Designing a nanobody against a halobacterial ArsR-type domain

How does a protein grip a surface where carboxylates sit beside hydrophobic side chains? Burying a charge costs it its water, so a binder must supply polar partners while also covering the nonpolar patches. That is the problem posed by our target, an HTH arsR-type domain-containing protein from Halobacteria.

The target: MADWQDDERLNATDKDILELLEAGRETRGSLVDNIGKHETTISPRLKWLREWGYVRYYHEPTGLYELADDQ

The starting nanobody: QVQLQESGGGLVQAGGSLRLSCAASGSDEILSRMGWYRQAPGKQRELVAHSYLRGVAIYADSVKGRFTISRDNAKNTVYLQMNSLKPEDTAVYYCNAVRNVGADSTAHYWGQGTQVTVSS

Modelled complex:
Amino acid sequence: MADWQDDERLNATDKDILELLEAGRETRGSLVDNIGKHETTISPRLKWLREWGYVRYYHEPTGLYELADDQ
Amino acid sequence: QVQLQESGGGLVQAGGSLRLSCAASGSDEILSRMGWYRQAPGKQRELVAHSYLRGVAIYADSVKGRFTISRDNAKNTVYLQMNSLKPEDTAVYYCNAVRNVGADSTAHYWGQGTQVTVSS
């Protein structure tokens, strides 16, 4: 699960998101609140992390994210 | 600027407990992530635990179930409760804090370290 630590595409925000999601499922709002960065910073990273296969929705209507299973 | 001061280290027998504290001073800025790293002689510094602003905690596998991180945002202080200590936990423990500087930038702050020695 920690092999994303070596992915050079990931910035500091990405790594905080992934570390938090290793601990449990989070909404965008809870990621914003825990990391302390604005949603305009967090949202694009979540999009890329989903596209790169690191993150998926656990429940899309409520915006609840989790780590993708294929680590 | 931001200064981190650790306390609570010392000598303890295996199986014992210690509680580390780290107080941040020198700025009223909100510290995003606070945590603890440790470094034993001849080894690289390693993560022990992180605490995020709302209390989500991350632990190294080697300390899960034995160590508990917590923070008091009103005091800008992070704590590490270390139970069931082993000789392998002997190290200098460093407090670390992160402050968001901009959308893509962060500032890291480090304490001077506090020695924890666990005797068998």
């Amino acid at each position: 699960m920690a092999d994303w630590q070596d992915d050079e595409r990931l910035n500091a925000t990405d790594k905080d998101i992934l570390e938090l999601l290793e601990a449990g499922r989070e909404t965008r709002g809870s990621l914003v609140d825990n990391i302390g960065k604005h949603e305009t910073t967090i949202s694009p990273r979540l999009k890329w992390l989903r596209e790169w296969g690191y993150v998926r929705y656990y429940h899309e209507p409520t915006g609840l994210y989790e780590l993708a299973d294929d680590q | 600027q931001v200064q981190l001061q650790e306390s609570g280290g010392g000598l303890v027998q295996a199986g014992g407990s210690l509680r580390l504290s780290c107080a941040a001073s020198g700025s009223d800025e909100i510290l995003s992530r606070m945590g603890w790293y440790r470094q034993a002689p001849g080894k690289q510094r390693e993560l022990v635990a992180h605490s995020y602003l709302r209390g989500v905690a991350i632990y190294a596998d080697s300390v899960k179930g034995r160590f508990t991180i917590s923070r008091d945002n009103a005091k800008n202080t992070v704590y590490l409760q270390m139970n069931s200590l082993k000789p392998e936990d002997t190290a200098v423990y460093y407090c670390n804090a992160v402050r968001n500087v901009g959308a893509d930038s962060t500032a890291h702050y480090w304490g001077q370290g506090t020695q924890v020695t666990v005797s068998s």

Every structure here is computed, and every verdict on binding comes from a predicted interface score rather than a measurement. Numbering runs sequentially along each chain, without an antibody scheme. Mutations are always in the nanobody, and the residues they touch are the target's. Each variant is compared with the parent sequence, the best design so far.

Variant 1. We begin in CDR3, with glycine in place of Ser105, which has no steady contact, and glutamine in place of Thr106, which grazes Lys37. The modelled interaction gets stronger, and this becomes the parent sequence. Gln106 rests against Ala12 and hydrogen-bonds to Asp16, while Gly105 brushes Lys37. Glutamine's longer reach may help, though neither mutation is isolated.

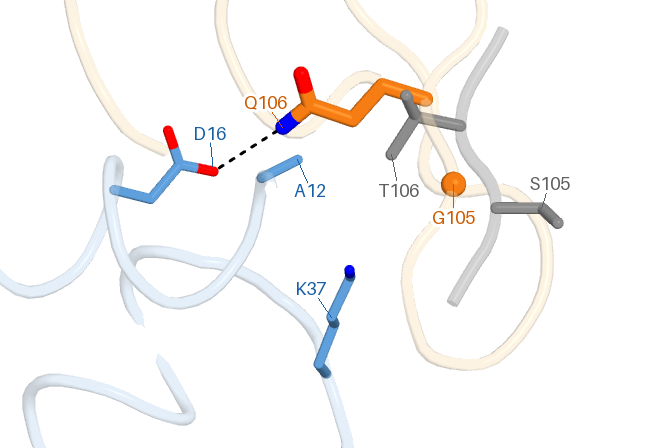
Positions 105 and 106 become glycine and glutamine near Ala12, Asp16 and Lys37, with old side chains gray, new ones orange and target residues blue. Throughout, dashed lines are the polar contacts of just the one model drawn; only those that persist from model to model count as bonds in the text.

Variant 2. Tyr52, in CDR2, hydrogen-bonds to Asp16 and Glu19 and lies against Asp16, Leu20, Asn34 and Ile35. We try lysine in place of it, with alanine in place of Gln106, Asp16's new partner. The variant is far inferior by the score, and no reliable pose emerges. Lysine complements the acids but probably cannot replace the ring's broad surface.

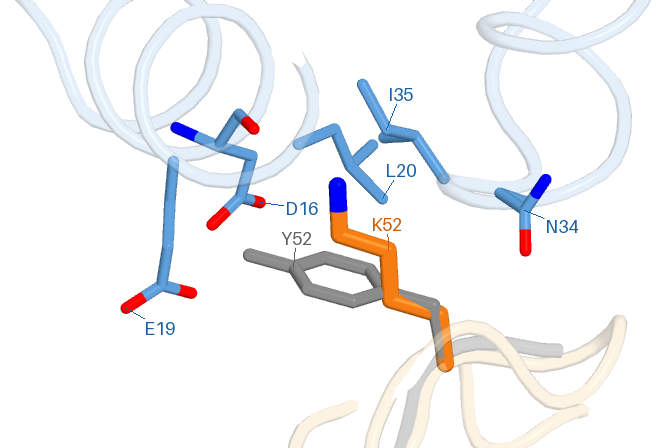
Lysine at 52, laid onto the parent's pose, with Asp16, Glu19 and Leu20.

Variant 3. Now take phenylalanine in place of Tyr52, removing the hydroxyl, and lysine in place of CDR2's Arg54, which touches Asp33 and Asn34. The score is essentially unchanged, and the parent stays. Lys54 keeps arginine's contacts. Phe52 loses both hydrogen bonds and Ile35 but still covers Asp16, Leu20 and Asn34, suggesting that the ring matters more than the hydroxyl.

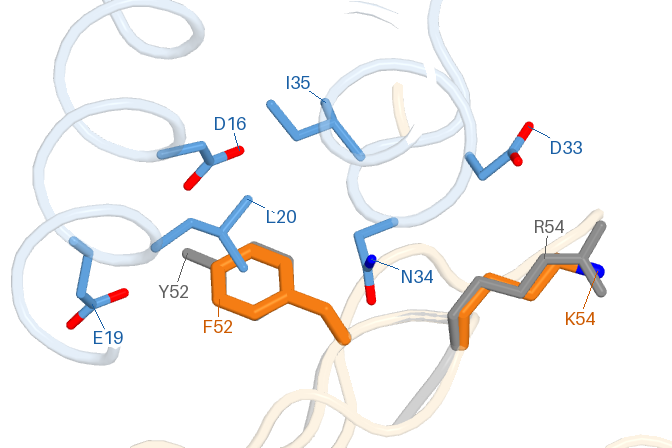
Phenylalanine at 52 and lysine at 54, with Asp16, Leu20, Asp33 and Asn34.

Variant 4. Here we have asparagine in place of CDR2's His50, which both hydrogen-bonds to and leans on Glu19, and tyrosine in place of CDR3's Gly102, which skims Lys37. This pair underperforms in silico. Asn50 keeps the hydrogen bond without the packing, Tyr102 finds no steady partner, and Tyr52 loses Ile35. Thinner packing may be the cost.

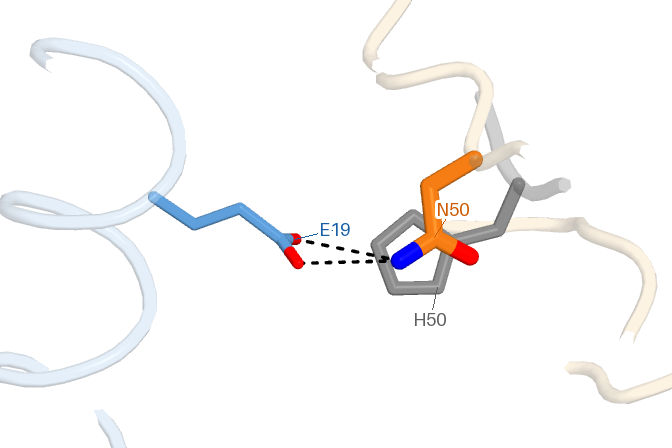
Asparagine at 50 beside Glu19.

Variant 5. We put phenylalanine in place of Glu29, a CDR1 residue without steady contacts; glutamine in place of Arg54, by Asp33 and Asn34; and valine in place of CDR2's Ile58, against Glu19. The combination is expected to enhance affinity and is carried forward. All three positions keep their contact patterns, while Tyr52 gains packing on Glu19 and the binder's Asp104 loses a hydrogen bond to Asn11. These contacts offer no clear explanation.

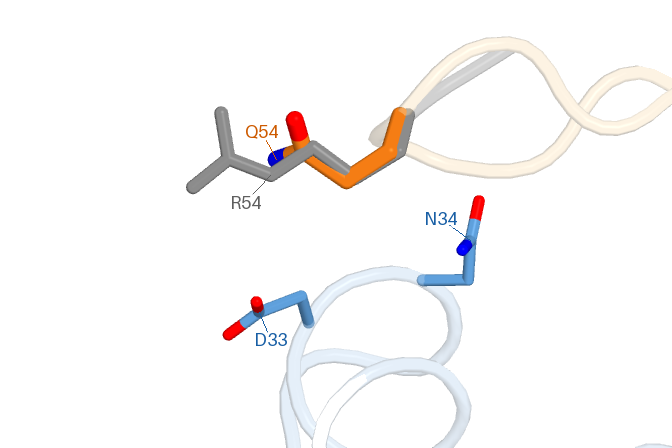
Glutamine at 54 beside Asp33 and Asn34.

Variant 6. Phenylalanine in place of Tyr52 returns, with arginine in place of Gln106, both old residues being hydrogen-bond partners of Asp16. The modelled interaction gets weaker. Arg106 forms a salt bridge to Asp16 and bonds to Ala12's backbone, and the binder's Arg33 gains a bridge to Glu19. Perhaps these cannot repay the loss of tyrosine's hydrogen bonds and of His50's packing on Glu19.

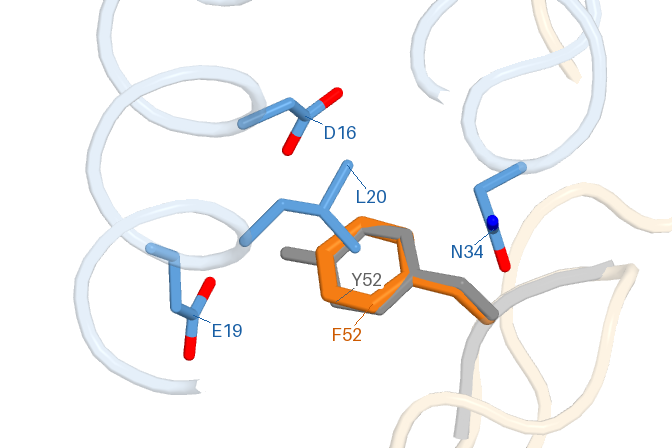
Phenylalanine at 52 among Asp16, Glu19, Leu20 and Asn34.

Variant 7. Consider lysine in place of His50, Glu19's partner, and serine in place of Gln54, which lies along Asp33 and Asn34. By the score this is far inferior, and the binder's placement is uncertain. Lysine may fit the histidine's space poorly, or serine may cover too little.

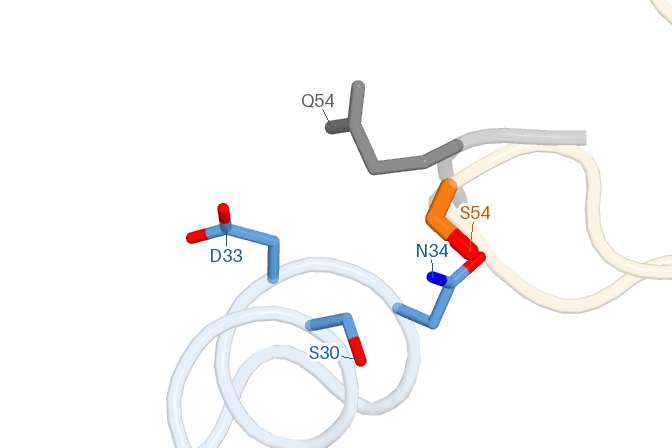
Serine at 54, laid onto the parent's pose, near the target's Ser30, Asp33 and Asn34.

Variant 8. Next comes lysine in place of both Tyr52, over Leu20 and the acids, and Leu53, which packs and pairs backbones with Asn34. We also put glutamate in place of CDR3's Asp104, which lightly touches Asn11, Ala12, Lys37 and Thr41. The predicted interaction gets much weaker, with no dependable pose. Two charges probably suit this partly nonpolar patch badly.

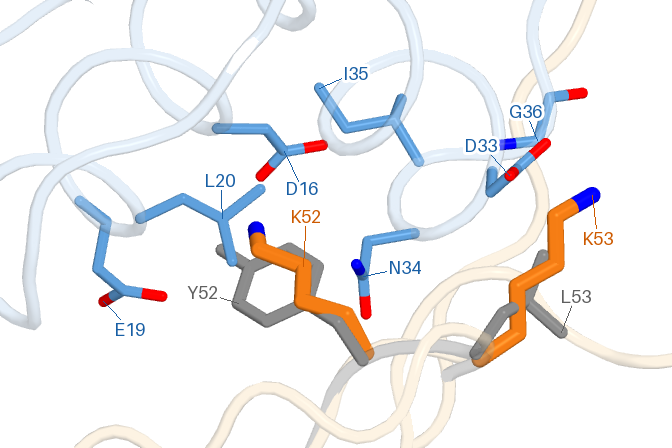
Lysines at 52 and 53, laid onto the parent's pose, with Asp16, Glu19, Leu20 and Asn34.

Variant 9. We try tyrosine in place of CDR1's Ser32, which grazes Asn34 and Ile35; tryptophan in place of Tyr52, the partner of both acids; and isoleucine in place of Val58, against Glu19. The trio underperforms badly in silico. Ile58 adds Ala23, but Tyr32 has no steady contact, and Trp52 packs without hydrogen bonds. His50 and Gln106 lose packing too, so the added bulk may displace neighbours.

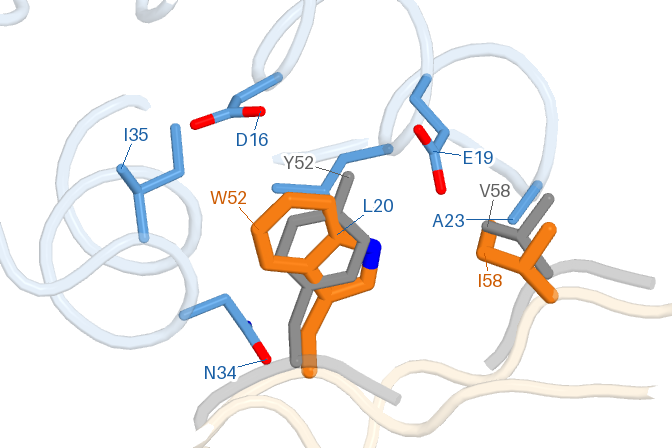
Tryptophan at 52 and isoleucine at 58, with Asp16, Glu19, Leu20 and Ala23.

Variant 10. Take arginine in place of Val58, beside Glu19, and phenylalanine in place of Gln106, beside Ala12 and Asp16. This is expected to reduce affinity sharply, and it yields no trustworthy pose. Arginine may be too large, and phenylalanine cannot donate glutamine's hydrogen bond.

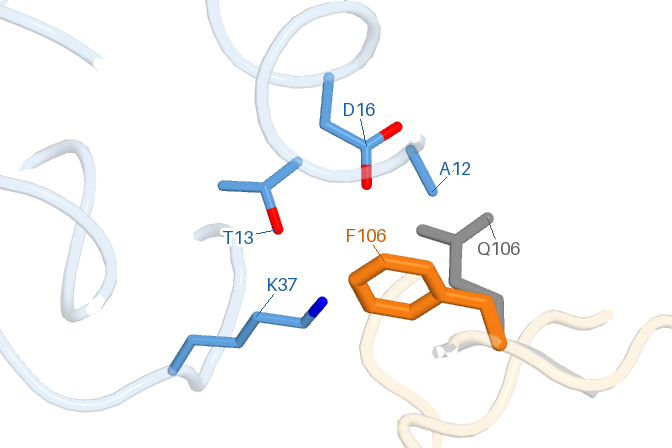
Phenylalanine at 106, laid onto the parent's pose, with Ala12, Thr13, Asp16 and Lys37.

Variant 11. We put glycine in place of Ser32 and asparagine in place of Asp104, both lightly engaged, and glutamate in place of Tyr52, between Asp16 and Glu19. The modelled interaction gets far weaker, leaving the pose unresolved. Repulsion among three carboxylates is a plausible cause.

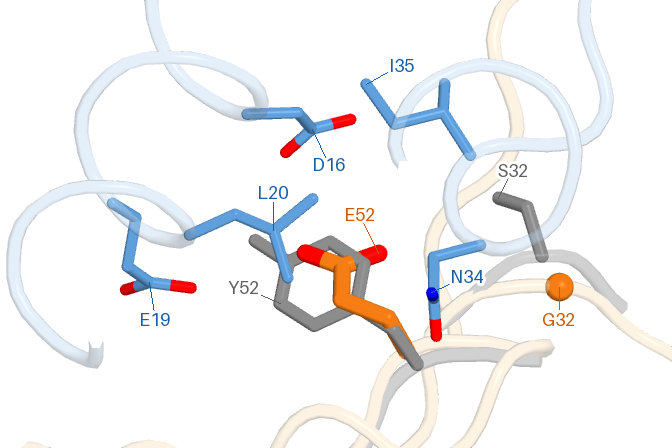
Glutamate at 52 and glycine at 32, laid onto the parent's pose, with Asp16, Glu19 and Ile35.

Variant 12. Glycine in place of Ser32, at the edge of Asn34 and Ile35, now accompanies aspartate in place of CDR3's His108, which has no steady contact. The variant outperforms its parent in silico and succeeds it. Neither new residue holds the target, but CDR3 may settle differently: Ala103's backbone bonds to Thr41, and Asp104 gains a hydrogen bond to Thr13 and a salt bridge to Lys37. Gln106 loses its bond to Asp16.

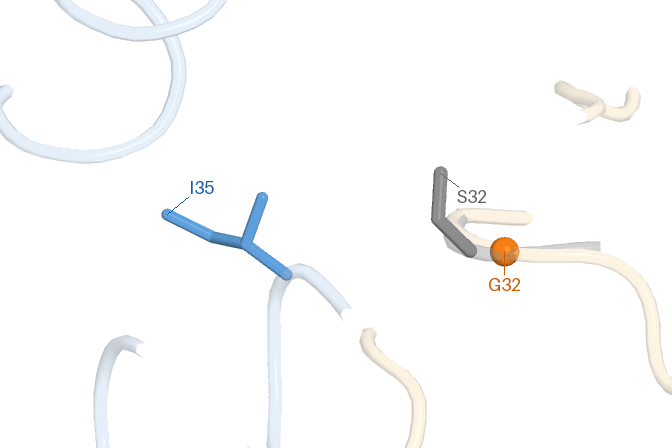
Glycine at 32 near Ile35.

Variant 13. Now we have histidine in place of CDR1's Arg33, which salt-bridges to Asp16; leucine in place of Tyr52, over Leu20 and the acids; and tyrosine in place of Leu53, against Asn34. The result is far inferior by the score, with no credible pose. Removing two polar partners of Asp16 together may be too much.

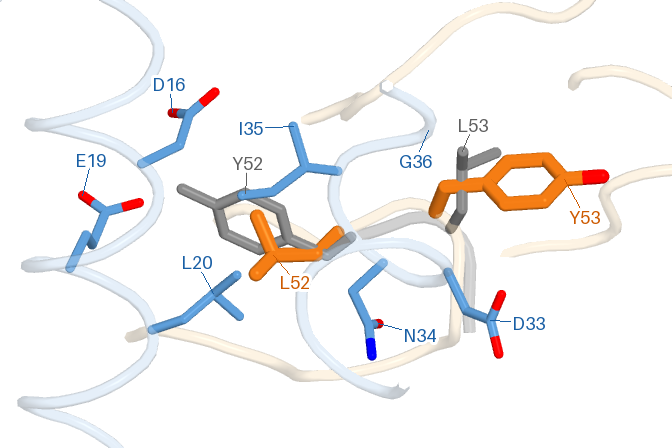
Leucine at 52 and tyrosine at 53, laid onto the parent's pose, with Asp16, Leu20 and Asn34.

Variant 14. Keeping Arg33, we try leucine in place of Tyr52 and serine in place of Leu53, both of which lie against Asn34. This too underperforms heavily in silico, without a settled pose. The smaller side chains probably leave too little packing surface.

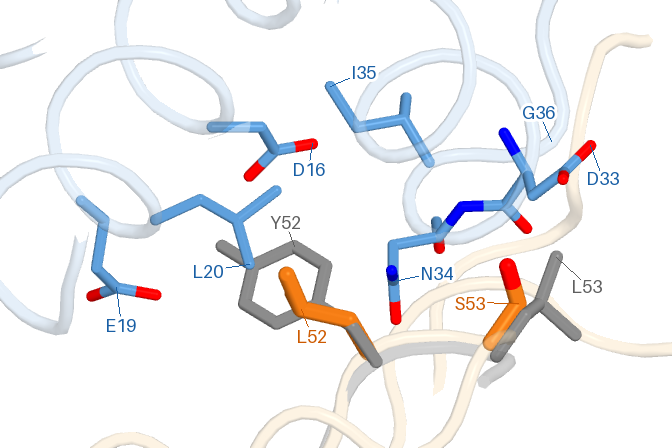
Leucine at 52 and serine at 53, laid onto the parent's pose, with Leu20, Asn34 and Ile35.

Variant 15. Consider methionine in place of Leu53, Asn34's partner, and valine in place of CDR3's Ala107, which has no steady contact. This is superior by the score and becomes the parent sequence. Met53 preserves leucine's backbone bond and packing, Val107 stays unengaged, and Gln106 leaves Ala12. The contacts do not account for the gain.

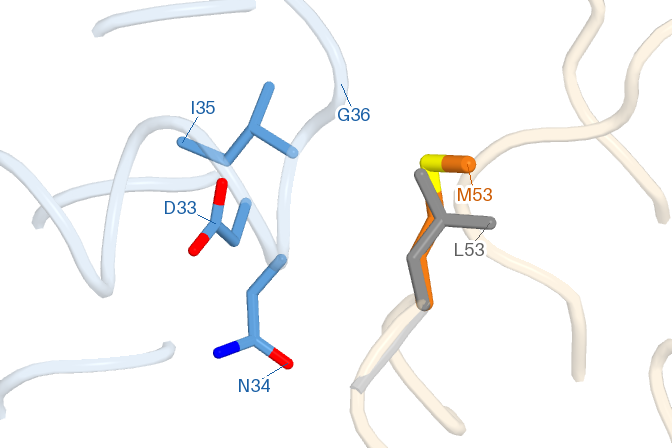
Methionine at 53 with Asp33, Asn34, Ile35 and Gly36.

Variant 16. We put tyrosine in place of Gly32, which brushes Ile35, and aspartate in place of both Gly105, which brushes Lys37, and CDR3's Asn100, which bonds to the backbones of Ile35 and Gly36. These mutations are expected to reduce affinity greatly. Tyr32 and Asp105 make no steady contact, and CDR3 loses Thr41. Asp100 still touches Lys37 but loses both backbone bonds, probably because a carboxylate cannot donate them.

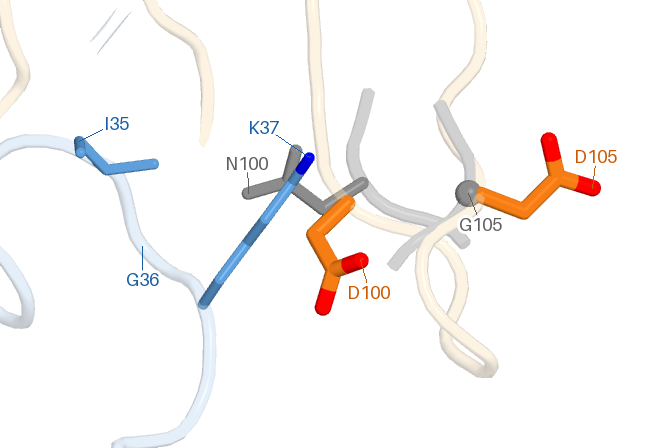
Aspartates at 100 and 105, with Ile35, Gly36 and Lys37.

The best design is variant 15, which also carries the mutations of variants 1, 5 and 12. It is far superior to the start by the score, with a confidently predicted interface.

Its sequence: QVQLQESGGGLVQAGGSLRLSCAASGSDFILGRMGWYRQAPGKQRELVAHSYMQGVAVYADSVKGRFTISRDNAKNTVYLQMNSLKPEDTAVYYCNAVRNVGADGQVDYWGQGTQVTVSS

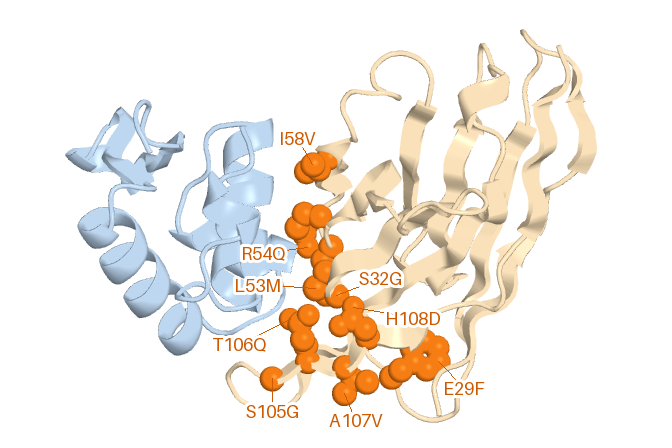
The final complex, with the target pale blue, the binder pale orange and side chains that differ from the start as orange spheres.

What does this target want? Since mutations come in groups, the lessons are inferences. The predictions favor an aromatic ring at binder position 52, preferably tyrosine, covering the target's Leu20 and bonding to Asp16 and Glu19. The binder's Arg33 and His50 support those acids, with compact Val58 alongside. At the target's Asn34, the predictions favor methionine or leucine at 53, Val56, and a long polar side chain at 54, which need not be charged. In CDR3 they favor Asn100 for the target's backbone at Ile35 and Gly36, Ala103's backbone for Thr41, and Asp104 and Gln106 for Lys37, which Gln106 hydrogen-bonds in the final model.

The predictions disfavor charged, aliphatic or oversized residues at 52, tyrosine at 32, and aspartate at 100. They also argue against adding positive charge merely because the target is acidic.